Researcher: A leucine on one helix of the target, a chorismate mutase from Mycobacteriales, lies amid hydrophobic side chains of our starting nanobody. Each chain is numbered sequentially, with no antibody scheme.

Target: MAANKWNTKAPIEDPARVEQVLVTVATDASAQGVDPDRVRRMFRDQISATESIQYTRFAQWKLDPAVAPATAPDLASSRGVIDGLNRTMVDQMVAQWPLLQSPDCGQRVREATDAVAASRGLDELYRHALSFATRSYCG

Starting binder: QLQLVESGGGLVQAGGSLRLSCTASGSSDLMGWFRQGPGKEREFVAVINTRSGETYYVDSVKGRFTISRDNAKNTLYLQMNSLKSEDTAVYYCAALVMILLDLEYYWGKGTRVTVSS

Folding the sequences together gives this model.
């Protein structure tokens, strides 16, 4: 949560937590019969894209602190909640694994990211971050 | 813009029950209930993962509150049993959207629950 990190002056990057997430999702991928190294790279790209957005928001709020949002409430079991969301994400990757191996992968990922960007009204920053986040989806 | 409309708040005696409802205008990755008691910060009560159905509760409500969701109506519920005076608060429905592994919160306007002894 960028707002919470801003208001508590917490660092954007948390390498120890990142490694825990990557080990967990790679283990889950392996248990479901997909390449754990590929899933690890896919999640690392997602994390890097997220951090990029958070750095950009910090830069904006440094110039205009009055527009920074208030701290969101603490999710007391937030790691359990986030771990559940990550499992759901791995389940989706497993379900789509044949598509990710196909020669059509690049086109399908571009179509999907364009559709998400359009439906959610994502600006150029988020569109670039989404492209980066999905760069290893096809190998 | 994701919009949330809560209902079901009111006055109830301690030990009683109340059911909160929340209708959402769009989809999200988590939906949940948060509450703000007098002089306190808004706190987590319960959330549900909208894909897996997994539920999570703050310890103080475990065994008393049940979160559930009607996917067809896009409606979230909180069944509150064995209510205590410390449950008195404004209850807010929330939808949490994960974009690039970050959560954004969308809030309803809240519904007041008062538990009298």
């Amino acid at each position: 949560m960028a707002a919470n990190k801003w208001n508590t002056k917490a660092p954007i990057e948390d390498p120890a937590r990142v490694e825990q997430v990557l080990v967990t999702v790679a283990t889950d991928a392996s248990a479901q019969g997909v390449d754990p190294d590929r899933v690890r790279r896919m999640f690392r790209d997602q994390i890097s894209a997220t951090e990029s957005i958070q750095y950009t928001r910090f830069a904006q709020w440094k110039l205009d602190p009055a527009v920074a949002p208030a701290t969101a409430p603490d999710l007391a079991s937030s790691r359990g909640v986030i771990d559940g969301l990550n499992r759901t994400m791995v389940d989706q990757m497993v379900a789509q694994w044949p598509l990710l191996q196909s020669p059509d992968c690049g086109q399908r990922v571009r179509e999907a990211t364009d559709a998400v960007a359009a439906s959610r009204g994502l600006d150029e920053l988020y569109r670039h971050a989404l492209s980066f986040a999905t760069r290893s989806y096809c190998g | 813009q994701l919009q949330l409309v809560e209902s079901g708040g009111g006055l109830v005696q301690a030990g009683g029950s109340l059911r909160l409802s929340c209708t959402a205008s769009g989809s999200s990755d988590l939906m949940g209930w948060f509450r703000q008691g007098p002089g306190k910060e808004r706190e987590f009560v319960a959330v549900i993962n909208t894909r897996s159905g997994e539920t999570y509760y703050v310890d103080s409500v475990k065994g008393r509150f049940t979160i559930s969701r009607d996917n067809a109506k896009n409606t979230l519920y909180l069944q509150m049993n064995s209510l205590k005076s410390e449950d008195t608060a404004v209850y807010y429905c929330a939808a949490l959207v994960m974009i690039l592994l970050d959560l954004e919160y969308y809030w309803g306007k809240g519904t007041r629950v008062t538990v009298s002894s």

Modeller: That leucine is target L85. All the structures and binding outcomes here are computed, and none has been measured.

Researcher: Binder L30 rests against target V81 and L85. What do you predict for target engagement with L30A?

Modeller: Probably no real change, so the starting design stays. Alanine only grazes L85, while binder N49 gains a hydrogen bond to the backbone of target G84. The leucine's bulk seems dispensable.

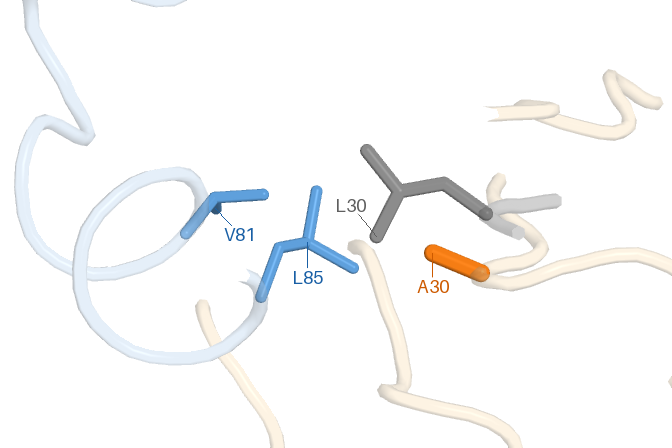
L30A beside target V81 and L85, with the old side chain gray, the new one orange and target residues blue. Throughout, dashed lines are the polar contacts of just the one model drawn; some don't hold up in repeat predictions, and the text doesn't count them.

Researcher: Binder Y105 lies against target M1 and A72. What does Y105W do to binding?

Modeller: It greatly impairs predicted binding, so tyrosine stays. The variant cannot be placed reliably on the target. The larger ring may not fit, but that is a guess.

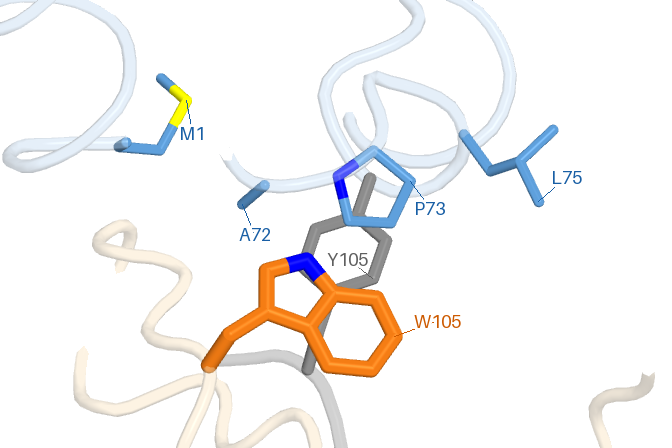
Y105W with target M1, A72, P73 and L75.

Researcher: Binder M98 touches target L85. Binder L100 meets target T50, A129 and L130, and its backbone hydrogen-bonds to T50. After M98N with L100W, which way does binding go?

Modeller: It is predicted to go down, and neither is kept. Asparagine finds no steady partner, tryptophan retains only the backbone bond, and binder I99 and Y105 lose target Y126 and M1, respectively. Lost hydrophobic packing probably matters, though either replacement could be responsible.

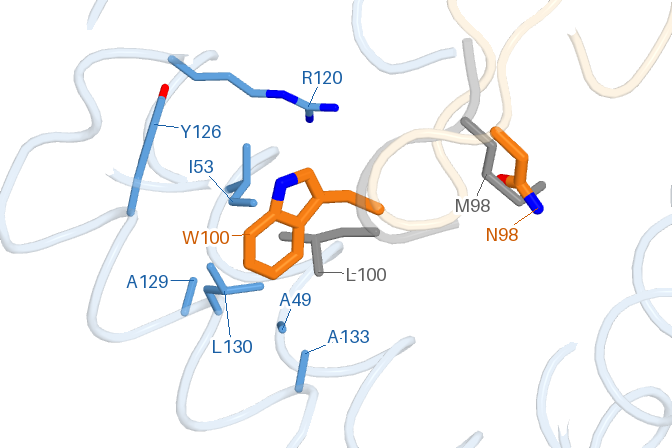
M98N and L100W with target residues including Y126, A129 and L130.

Researcher: Binder L101 sits against target Q46, I47 and M89. What does L101Q do to the interaction?

Modeller: It tightens the modelled interaction, giving the best design so far. Glutamine contacts target Q46, I47 and T50, hydrogen-bonding to Q46 and, through its backbone, to T50. Binder L100 gives up its own T50 bond and its A129 contact. This partly polar spot appears to suit an amide that can both pack and bond.

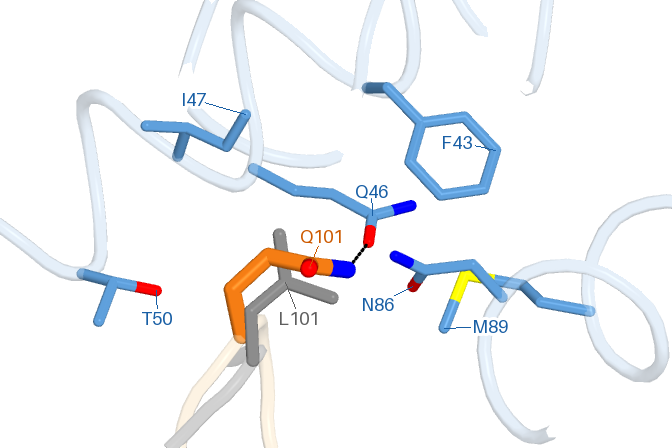
L101Q among target Q46, I47, T50, N86 and M89.

Researcher: With Q101 carried forward, binder M98 still touches target L85. Is M98R beneficial, detrimental or neutral?

Modeller: Detrimental in the prediction, so it is not adopted. Arginine keeps L85 and hydrogen-bonds to target N86, but the binder shifts. Its F44 moves from target L75 to S77, for instance, and its L30 leaves target V81. The rearrangement may cost more than the new contacts return.

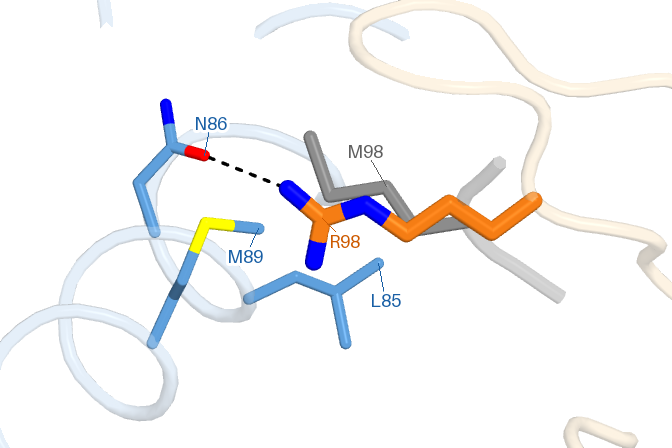
M98R beside target L85, N86 and M89.

Researcher: Binder D29 just brushes target L85. What does D29T do to affinity?

Modeller: It reduces the expected affinity, so aspartate stays. Threonine brushes L85 just as lightly, and binder I99 loses contact with target R120. The local contacts don't explain the drop.

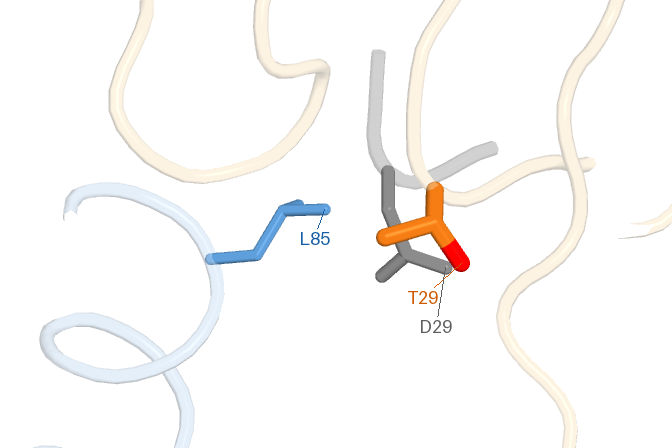
D29T beside target L85.

Researcher: Binder L96 grazes target L75, while binder D102 touches target M1 and bonds to its backbone. What do you predict for engagement with L96I plus D102E?

Modeller: Probably stronger engagement, and both join the best design so far. Isoleucine has no stable target contact. Glutamate keeps the M1 interactions, touches target T50 and hydrogen-bonds to target Q54. Its extra reach is a plausible reason, but the two replacements aren't separated.

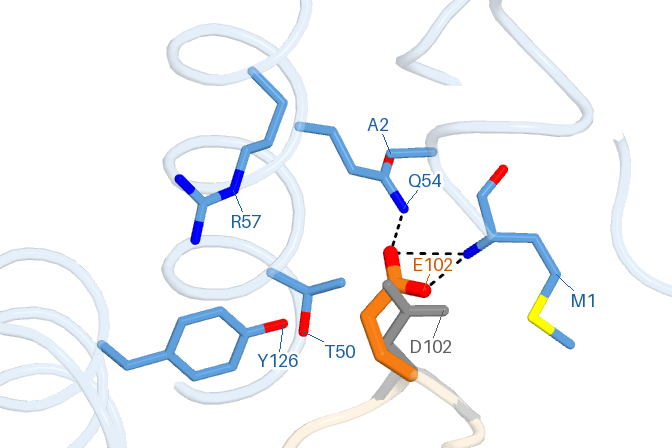
D102E with target residues including M1, T50 and Q54.

Researcher: Binder Q101 now bonds to target Q46, N86 and T50 and touches I47. Binder L30 still meets target V81 and L85. What does L30A with Q101R do to binding?

Modeller: It severely impairs computed binding, and the pair is dropped. Alanine has no steady contact. Arginine keeps the N86 bond but loses those to Q46 and T50. Since L30A alone is neutral in the starting design, I suspect arginine's length or charge.

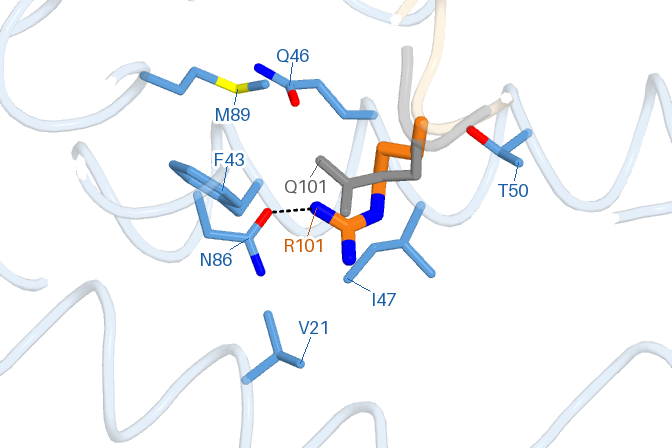
Q101R among target Q46, I47, T50 and N86.

Researcher: From those same binder residues and contacts, which way does binding go after L30F with Q101N?

Modeller: Far down, by prediction, so neither is kept. No dependable bound arrangement emerges. Asparagine may be too short for glutamine's bonds, or phenylalanine too bulky, but there are no contacts to judge by.

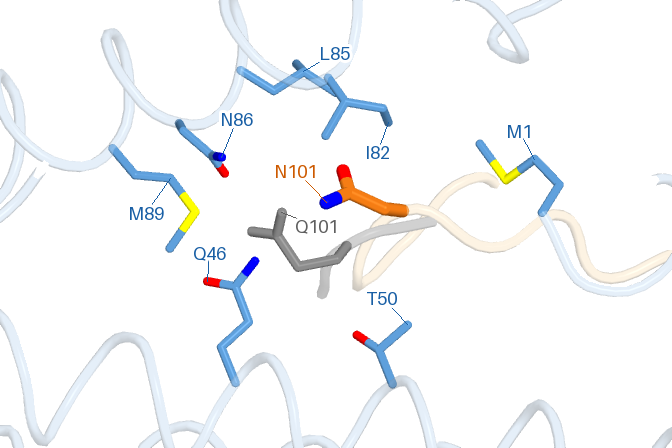
Q101N with target residues including Q46, T50 and N86.

Researcher: Binder N49 lightly touches target G84, L85 and T88, and binder E54 forms a salt bridge with target R87. What does N49E with E54D do to the interaction?

Modeller: Nothing notable; the modelled interaction holds, and the best design so far stands. The new glutamate leans on L85 and hydrogen-bonds to T88, while the shorter aspartate scarcely reaches R87. Gain and loss may cancel.

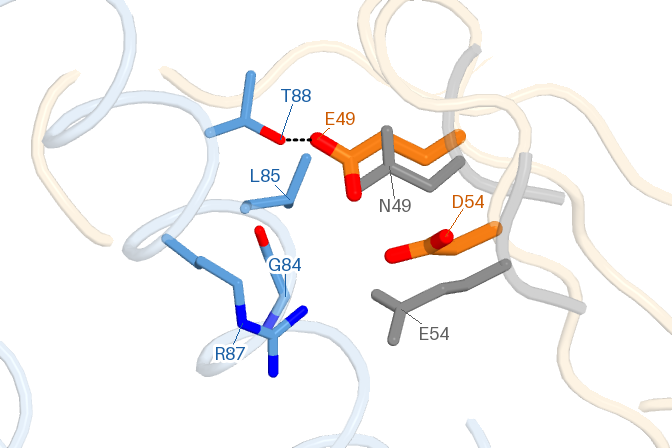
N49E and E54D beside target G84, L85, R87 and T88.

Researcher: Binder L30 contacts target V81 and L85, and binder M98 also contacts L85. Is L30A with M98R beneficial, detrimental or neutral?

Modeller: Beneficial in the prediction, and both are carried forward. Alanine only skims V81. Arginine lies along target L85 and M89, hydrogen-bonding to the L85 backbone and to N86. Binder D29 and I96 settle onto L85 and V81, respectively. Neither replacement helps alone in the earlier variants, so perhaps alanine makes room for the fit arginine needs. Binder I96 and E102 are also new since then and could contribute.

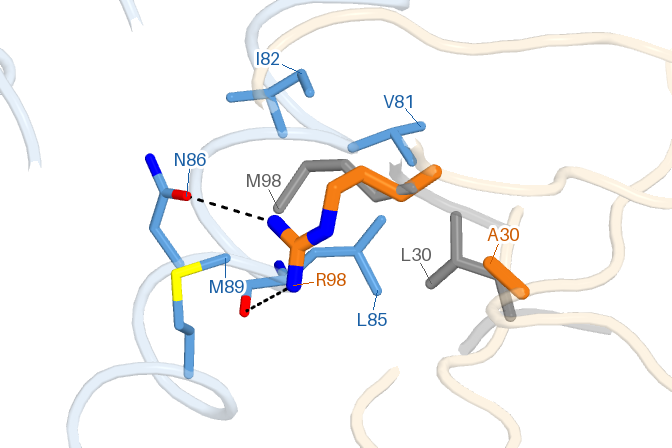
L30A and M98R with target V81, I82, L85, N86 and M89.

Researcher: Binder V97 makes glancing contact with target R120. What does V97Y do to affinity?

Modeller: It leaves predicted affinity about the same, and valine stays. Tyrosine finds no lasting partner, suggesting that this side chain contributes little.

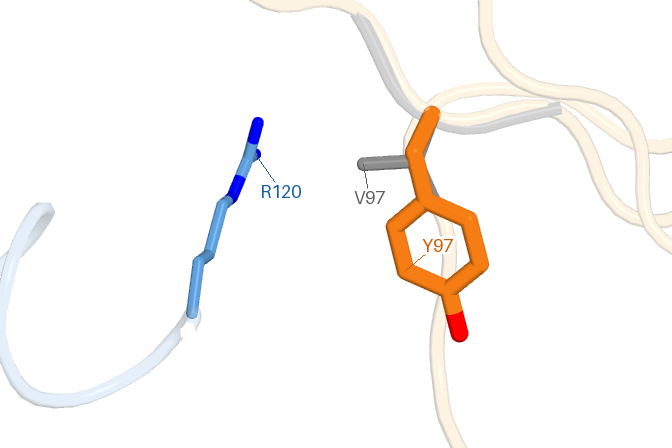
V97Y near target R120.

Researcher: Binder I96 touches target V81, and binder R98 engages target L85, N86 and M89. What do you predict for engagement with I96L plus R98W?

Modeller: Probably weaker engagement, so both are set aside. Leucine merely grazes target L75. Tryptophan covers target I82, L85 and N86 and still bonds to N86, but loses M89 and the L85 backbone bond. A rigid ring may be unable to match arginine's bonding, though the lost V81 contact could also matter.

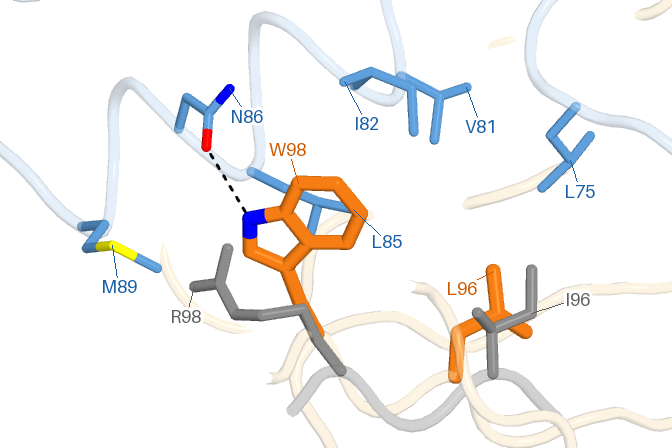
I96L and R98W with target L75, V81, I82, L85, N86 and M89.

Researcher: Binder R98 has those same partners, and binder L100 nestles against target A49, A129 and L130. What does R98V with L100S do to binding?

Modeller: It sharply impairs expected binding, and neither is kept. The variant has no reliable placement. Valine cannot make arginine's side-chain bonds and serine offers little hydrophobic surface, so either or both could explain it.

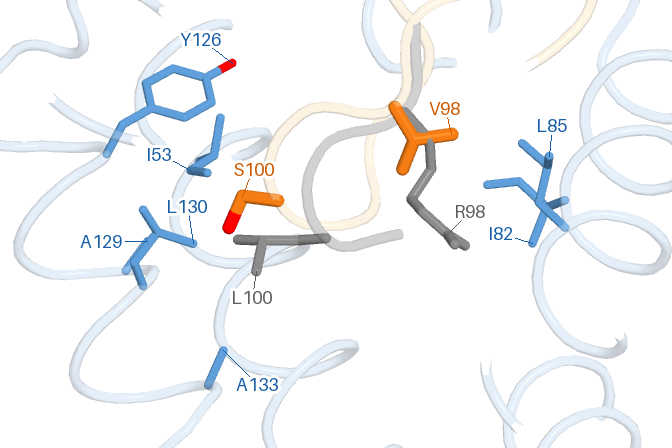
R98V and L100S laid onto the earlier design's pose, with target residues including L85, A129 and L130.

Researcher: Binder N49 now hydrogen-bonds to target T88. After N49L, which way does binding go?

Modeller: It is predicted to go up, and the replacement is kept. Leucine trades that bond for packing against target G84 and L85. Glycine leaves the helix surface open, and covering it may be worth more than an exposed hydrogen bond.

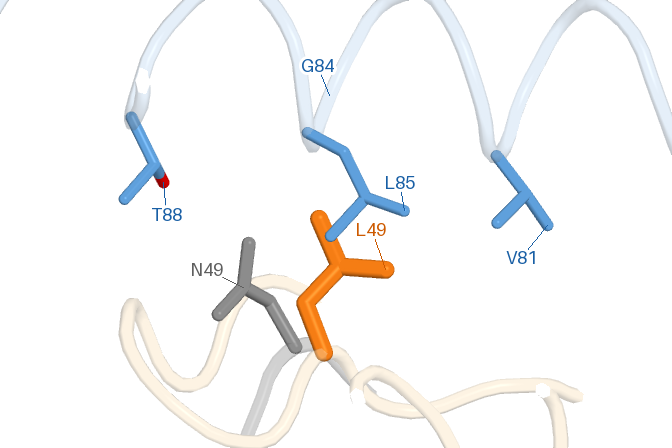
N49L beside target V81, G84, L85 and T88.

Researcher: Which design is best overall?

Modeller: The one carrying L30A, N49L, L96I, M98R, L101Q and D102E. Its interface is confidently modelled, and its predicted binding is far better than the starting design's.

Final binder: QLQLVESGGGLVQAGGSLRLSCTASGSSDAMGWFRQGPGKEREFVAVILTRSGETYYVDSVKGRFTISRDNAKNTLYLQMNSLKSEDTAVYYCAAIVRILQELEYYWGKGTRVTVSS

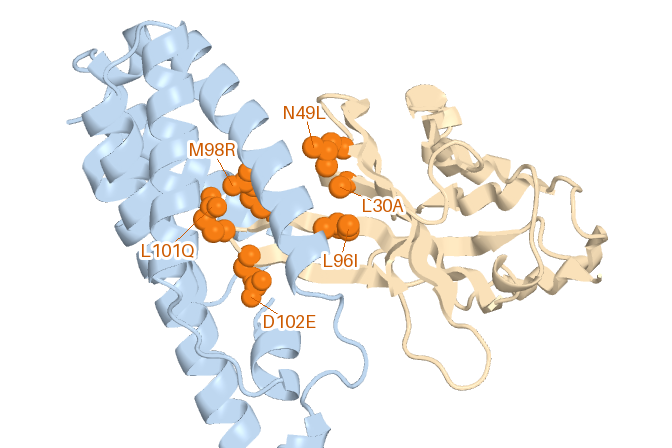
The final complex, with the target pale blue, the binder pale orange and side chains that differ from the start as orange spheres.

Researcher: What does this target want from a binder?

Modeller: The predictions favor hydrophobic packing alongside polar side chains long enough to reach their partners. Binder L49 covers target G84 and L85, binder L103 meets target V81 and I82, and binder I99 and L100 occupy the patch around target Y126, A129 and L130. The binder's aromatic F34, Y105 and W107 gather around target P73.

For polar contacts, they favor binder glutamine at 101 for target Q46 and N86, with glutamates at 102 for target M1 and Q54 and at 54 for target R87. Arginine at binder 98 suits target L85 and N86, but is favored only in the setting that includes binder A30, I96 and E102.

They argue against tryptophan at binder 105 and threonine at 29. Less certainly, because those replacements come in pairs, they also discourage arginine or asparagine at 101 and trading the leucine at 100 for something much bulkier or small and polar.